Student: The target is a prophage protein from Enterobacteriaceae: MRQVPFEVLMHAEDALAYSNQALAMLEIWMDSLGEGDEHESNCVAAIFSLVHESKDRLQKAQEAYSEKRA

The starting binder is a nanobody: QVQLVESGGGMVQPGGSLRLSCAASGFPFPNFNMSWVRRAPGKGPEWVSYIDVYTGEIIYADSVKGRFTISRDNAKNTLYLQMNSLKPEDTALYYCARPSVLDPDDIRYWGQGTQVTVSS

This is the structural model for those sequences.
Amino acid sequence: MRQVPFEVLMHAEDALAYSNQALAMLEIWMDSLGEGDEHESNCVAAIFSLVHESKDRLQKAQEAYSEKRA
Amino acid sequence: QVQLVESGGGMVQPGGSLRLSCAASGFPFPNFNMSWVRRAPGKGPEWVSYIDVYTGEIIYADSVKGRFTISRDNAKNTLYLQMNSLKPEDTALYYCARPSVLDPDDIRYWGQGTQVTVSS
């Protein structure tokens, strides 16, 4: 089995941080929208869903890495 | 302007049922997570139920699981809480809440609440 290098974990941690920053900005954007902004709200929600899924996958990768080294 | 208006509270005997409604306006309701929170006399707020539109999760506090059902109707911009098998411990002011999509414990908007009283 091939061992996962530490720098791969470091890049995953950076990507997770970027994902969290993007989600925070998307929330600010979502909160600014009112009843007349349905189309824009649906677009922002779709982007939020994609970034949230990416974050979830990165978290699972981190958990798998940590369990392997324990 | 975000408005959440609860209704359907009242007095009921133990074992009875009530259905709470929350009329939402001022925001694109279908894209926001929603929750119910209650405040019993002399106690702080207690989370009751949560519906996440992005994950599809519906979650209940252990104290109400199996007895309460959260639902929503996006066409009517309305959140519901069906409460069955009510107990005196369920007596509280029930609030409709719009939490942060990132943190369910971060309540951004509250209604004024509807009183539920369960007593014999």

How does it sit on the target?

Tutor: The structures and binding changes here are all predicted, not measured. Numbering runs sequentially along each chain, not by an antibody scheme.

The site is mostly helical. In CDR3, Val101 and Leu102 cover target Phe48 and its surroundings, Ser100 hydrogen-bonds to target Glu27, and Arg98 and Arg108 form salt bridges with target Asp31. Tyr54 of CDR2 also meets target Phe48. In CDR1, Phe32 rests on target Met30, Asn31 hydrogen-bonds to target Ser41 and Asn42, and Gly26 and Pro28 lie along the target loop from Leu33 to Glu35.

Student: With that as the reference, is Val101Leu a gain-of-affinity substitution?

Tutor: Yes, predicted affinity improves. Leucine keeps valine's backbone hydrogen bond to target Glu27 and its packing against Glu27, Met30 and Phe48, while binder Tyr54 leaves Met30. The longer side chain may fill this space better. This mutant becomes the reference.

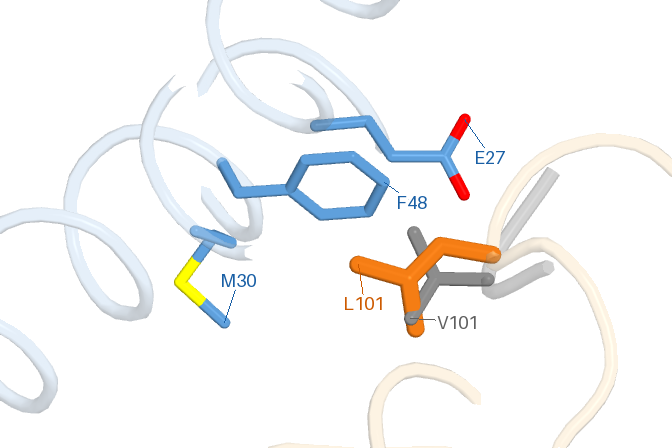
Val101Leu, with the old side chain gray, the new one orange, and target Glu27, Met30 and Phe48 blue. The close-ups each come from a single predicted structure, whose polar contacts are dashed; the text follows the consensus of the predictions, so the two can differ.

Student: Is complex formation favoured or disfavoured by Leu102Phe?

Tutor: Strongly disfavoured, in the prediction. Leucine lies against target Leu23, Ala24, Glu27 and Phe48. A rigid ring may fit there poorly, but the mutant cannot be placed reliably, so that remains a guess.

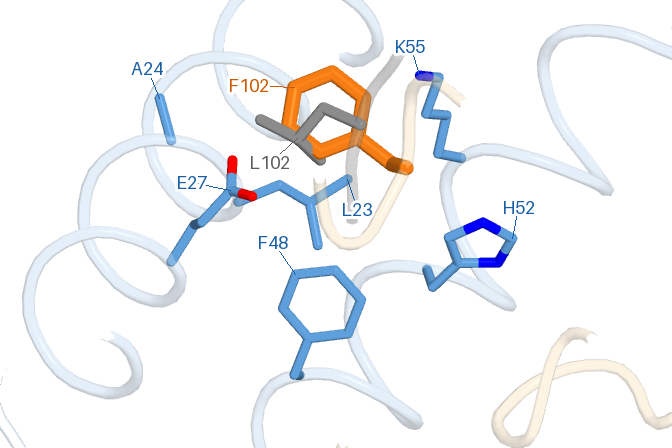
Leu102Phe beside target Leu23, Ala24, Glu27 and Phe48.

Student: With Asn31His+Arg108Lys, is binding tightened or loosened?

Tutor: Tightened, by the look of the model. Histidine keeps the hydrogen bond to target Asn42, loses the one to Ser41, and spreads its ring across Met30, Ser41, Asn42 and Ala45. Lys108 gives up arginine's salt bridges to target Glu27 and Asp31. Broader packing may outweigh that loss, though neither mutation is tested alone. Both enter the reference.

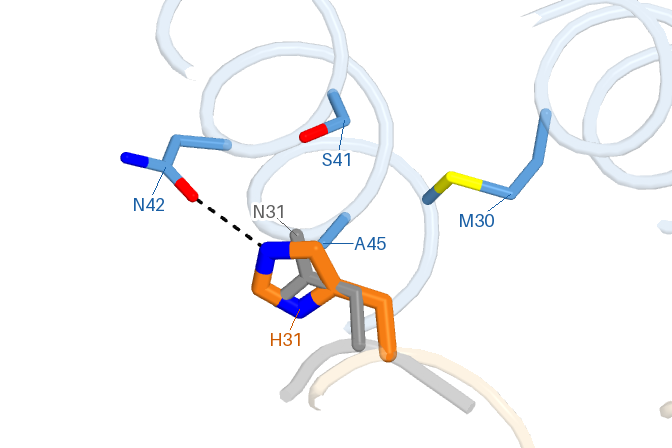
Asn31His among target Met30, Ser41, Asn42 and Ala45.

Student: For binding, is Tyr109Asp an upgrade or a downgrade?

Tutor: A predicted downgrade. This CDR3 tyrosine only grazes target Asp31, and aspartate makes no lasting contact. Binder Lys108 actually gains salt bridges to target Glu27 and Asp31, so the contacts don't explain the result. Added negative charge near that acidic pair may be unfavourable.

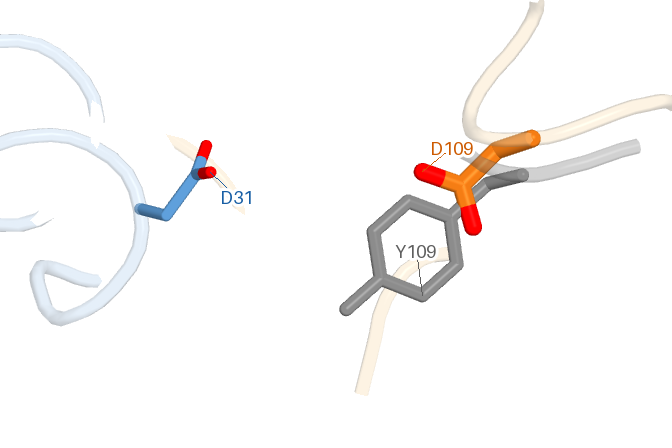
Tyr109Asp near target Asp31.

Student: Does Leu102Gly gain affinity?

Tutor: No, it reduces computed affinity. Packing against target Leu23, Ala24 and Phe48 disappears, leaving a faint touch on Glu27. Glycine has no side chain to cover that hydrophobic patch, and may also make CDR3 floppier.

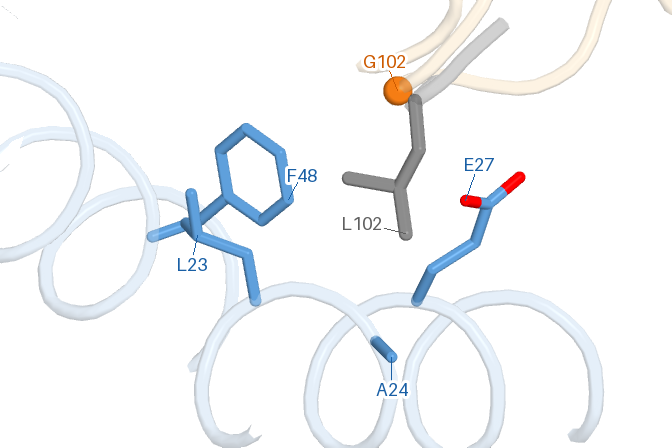
Leu102Gly with target Leu23, Ala24, Glu27 and Phe48.

Student: Does Tyr54Asn favour or disfavour the complex?

Tutor: It is predicted to disfavour it heavily. Tyrosine spans target Ala45, Phe48 and Ser49, whereas asparagine scarcely reaches the latter two. A short polar group is probably a poor substitute for a broad ring on this helix.

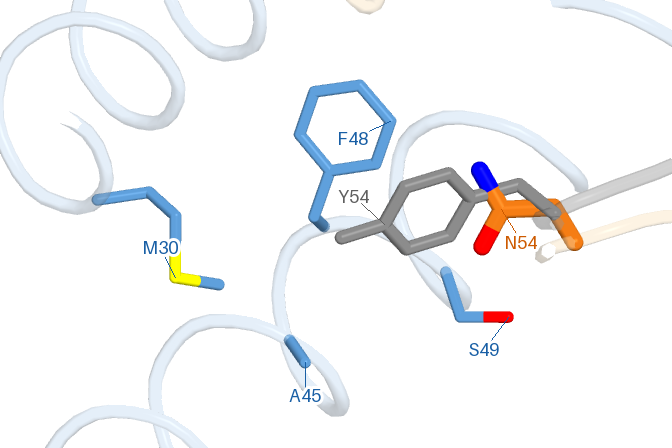
Tyr54Asn facing target Ala45, Phe48 and Ser49.

Student: Does Gly26Gln tighten or loosen binding?

Tutor: Seemingly neither, as modelled. In this comparison both residues just skim target Leu33, Gly34 and Glu35, so the added side chain appears to find little to hold. The reference keeps glycine.

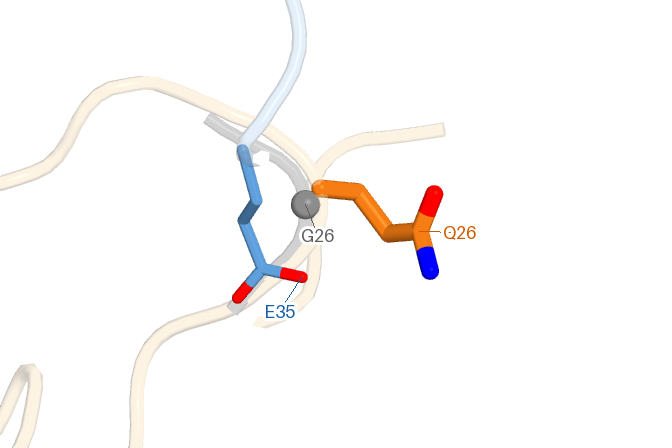
Gly26Gln near target Glu35.

Student: Is the Pro28Leu mutant an upgrade or a downgrade?

Tutor: A downgrade in expected binding. Proline nestles against target Leu33, Gly34 and Ser41. Leucine keeps Ser41 but shifts to the target's acidic Glu35 and Glu38, probably poorer partners for a hydrocarbon. Binder His31 also loses target Met30, and binder Tyr54 loses target Ala45.

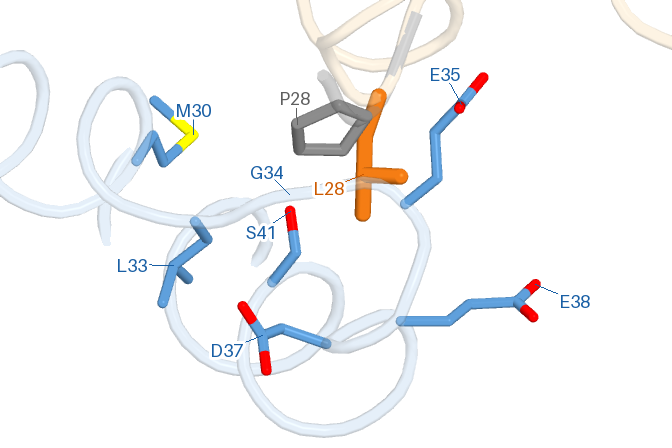
Pro28Leu with target Leu33, Gly34, Glu35, Glu38 and Ser41.

Student: Does Arg98Ser+Leu101Ile bring a gain in affinity?

Tutor: No, predicted affinity falls sharply, and there is no trustworthy bound arrangement to inspect. Serine cannot replace arginine's salt bridge to target Asp31, while isoleucine changes the shape presented to target Glu27 and Phe48. Since similarly branched valine is accommodated at 101, the lost charge is the likelier cause, but the two aren't separated.

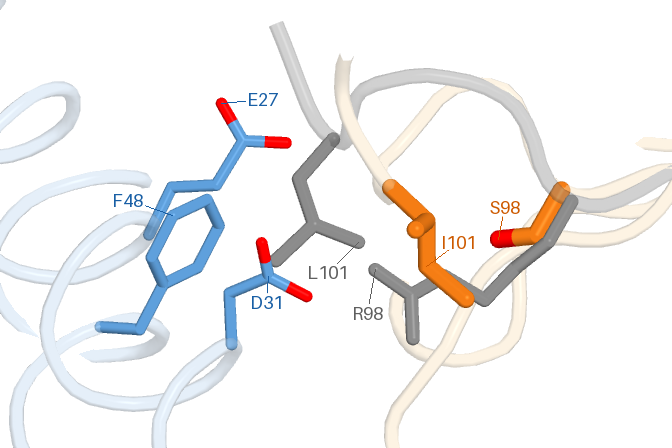
Arg98Ser+Leu101Ile overlaid on the reference pose, with target Glu27, Asp31 and Phe48.

Student: Is complex formation favoured or disfavoured by His31Thr+Tyr54Phe?

Tutor: Greatly disfavoured, in the model. Threonine hydrogen-bonds to target Ser41 instead of Asn42 and no longer reaches Met30. Phenylalanine, lacking the hydroxyl, keeps target Ala45 and Phe48 but loses Ser49. CDR3 contacts rearrange too, with binder Leu102 leaving target Ala24. Either mutation, or both, could be responsible.

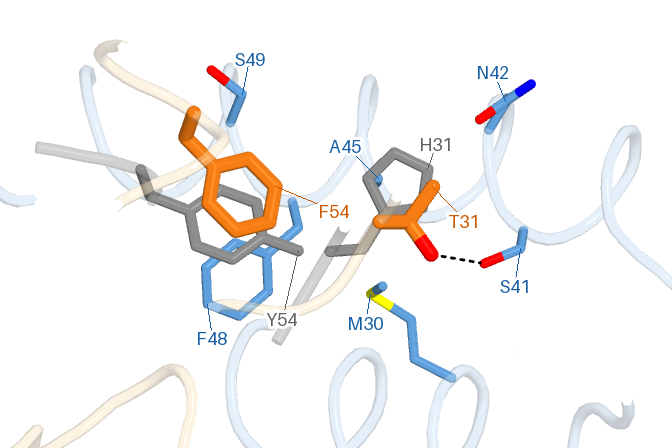
His31Thr+Tyr54Phe with target Met30, Ser41, Asn42, Ala45, Phe48 and Ser49.

Student: With Pro28Tyr+Tyr109Lys, is binding tighter or looser?

Tutor: Looser, going by the prediction. Tyr28 hydrogen-bonds to target Glu38 but abandons Leu33 and Gly34, and Lys109 finds no steady partner. Binder His31 gains hydrogen bonds to target Ser41 while losing Met30. The resemblance to Pro28Leu suggests that proline's fit against the loop matters, although Lys109 may contribute.

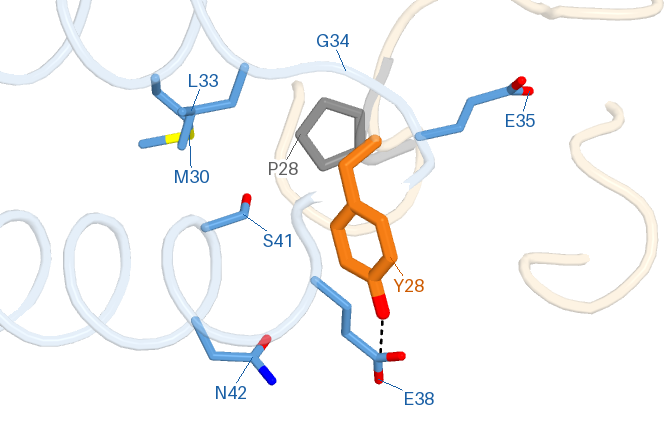
Pro28Tyr beside target Leu33, Gly34, Glu38 and Ser41.

Student: Is Phe32His+Leu102Phe an upgrade or a downgrade?

Tutor: A downgrade in computed binding. His32 still touches target Met30, though with a smaller, more polar ring. Phe102 keeps target Leu23 and Ala24 but trades Phe48 for Glu27. That fits a preference for leucine at 102, without clearing His32.

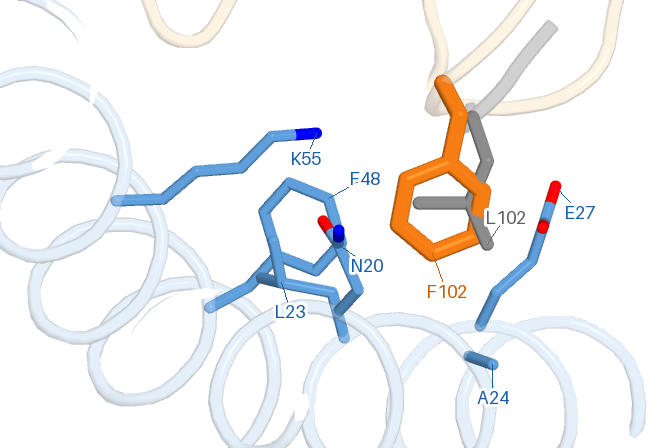
Leu102Phe amid target Leu23, Ala24, Glu27 and Phe48.

Student: Is His31Leu a gain-of-affinity mutation?

Tutor: No, it greatly reduces predicted affinity, and the mutant's placement is uncertain. Histidine packs against target Met30, Ser41 and Ala45 while hydrogen-bonding to Asn42. Leucine's side chain cannot make that bond, which plausibly matters on this partly polar surface.

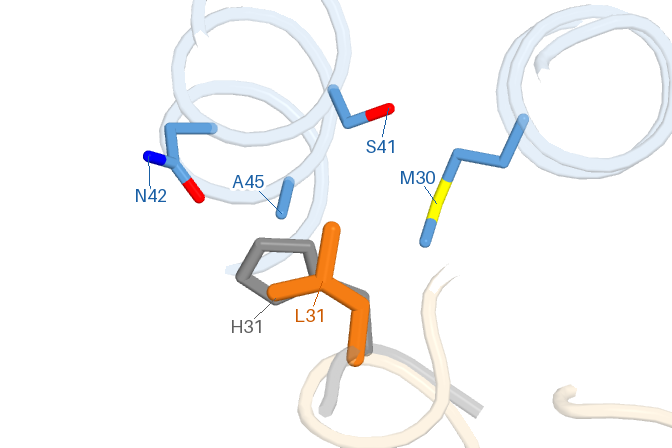
His31Leu with target Met30, Ser41, Asn42 and Ala45.

Student: Is the complex favoured or disfavoured by Phe32Trp+Asp106Asn?

Tutor: Favoured, according to the prediction. Phenylalanine meets only target Met30, while the larger tryptophan also covers Glu27 and Asp31. Binder Leu102 gains a backbone hydrogen bond to target Glu27, and binder Lys108 a salt bridge to target Asp31. Position 106 in CDR3 makes no persistent contact either way, but removing its negative charge could help near an acidic site, so tryptophan cannot take sole credit. Both join the reference.

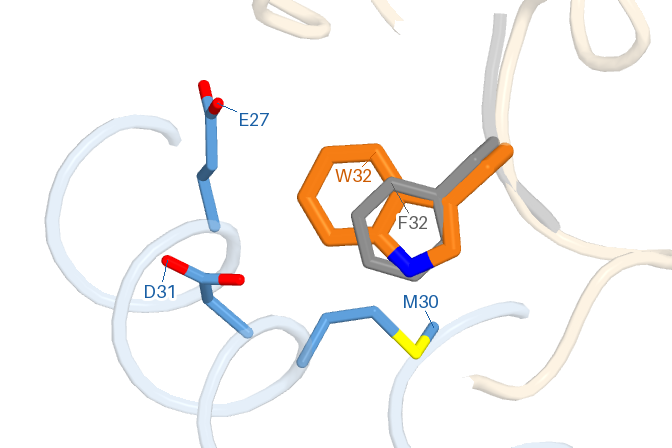
Phe32Trp against target Glu27, Met30 and Asp31.

Student: With Leu101His, is binding tightened or loosened?

Tutor: Loosened, as modelled. Histidine retains the backbone hydrogen bond to target Glu27 and contact with Phe48, but stops packing against Glu27. Binder Leu102 loses its hold on both, and binder Gly26 loses a backbone hydrogen bond to target Glu35. A polar ring seems to suit this spot less than an aliphatic chain.

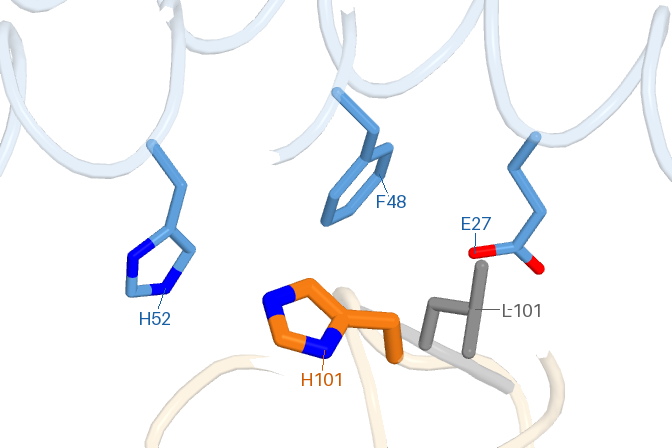
Leu101His near target Glu27, Phe48 and His52.

Student: For binding, is Gly26Phe+Pro28Leu an upgrade or a downgrade?

Tutor: A large predicted downgrade. Phe26 lacks glycine's backbone hydrogen bond to target Glu35, and Leu28 again moves from target Leu33 toward Glu35 and Glu38. The binder also loses hydrogen bonds from framework Asn77 to target Glu35 and from Leu102 to target Glu27, plus Tyr54's contact with target Ala45. Together, the bulkier residues may unseat CDR1.

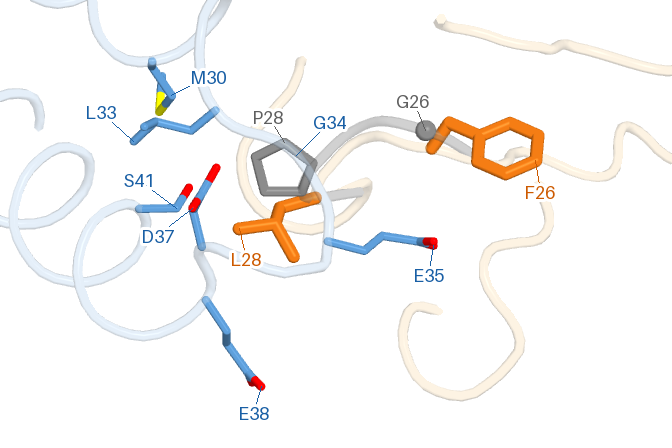
Gly26Phe+Pro28Leu along target Leu33, Gly34, Glu35 and Glu38.

Student: Which design ranks best overall?

Tutor: Asn31His+Phe32Trp+Val101Leu+Asp106Asn+Arg108Lys. Its predicted binding is far better than the start's, with moderate confidence in the modelled interface.

Its sequence is: QVQLVESGGGMVQPGGSLRLSCAASGFPFPHWNMSWVRRAPGKGPEWVSYIDVYTGEIIYADSVKGRFTISRDNAKNTLYLQMNSLKPEDTALYYCARPSLLDPDNIKYWGQGTQVTVSS

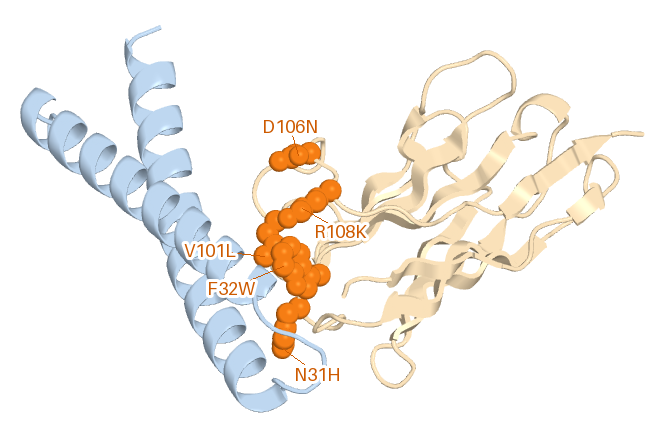
The whole final complex, with the target pale blue, the binder pale orange, and side chains that differ from the start as orange spheres.

Student: What does this target want from a binder?

Tutor: The predictions favour leucines at binder positions 101 and 102 and tyrosine at 54, surrounding target Phe48. They favour histidine at 31, combining packing with a hydrogen bond to target Asn42, and tryptophan at 32 over target Met30, at least alongside Asn106. The binder's positive Arg98 and Lys108 meet target Asp31, while Ser100 and the CDR3 backbone hydrogen-bond to target Glu27. Compact Pro28 suits the target's loop, and position 26 tolerates glutamine without benefit.

They argue against glycine or phenylalanine at 102, histidine at 101, a small polar residue at 54, leucine at 31, bulk at 28, aspartate at 109 and, less certainly, losing the charge at 98.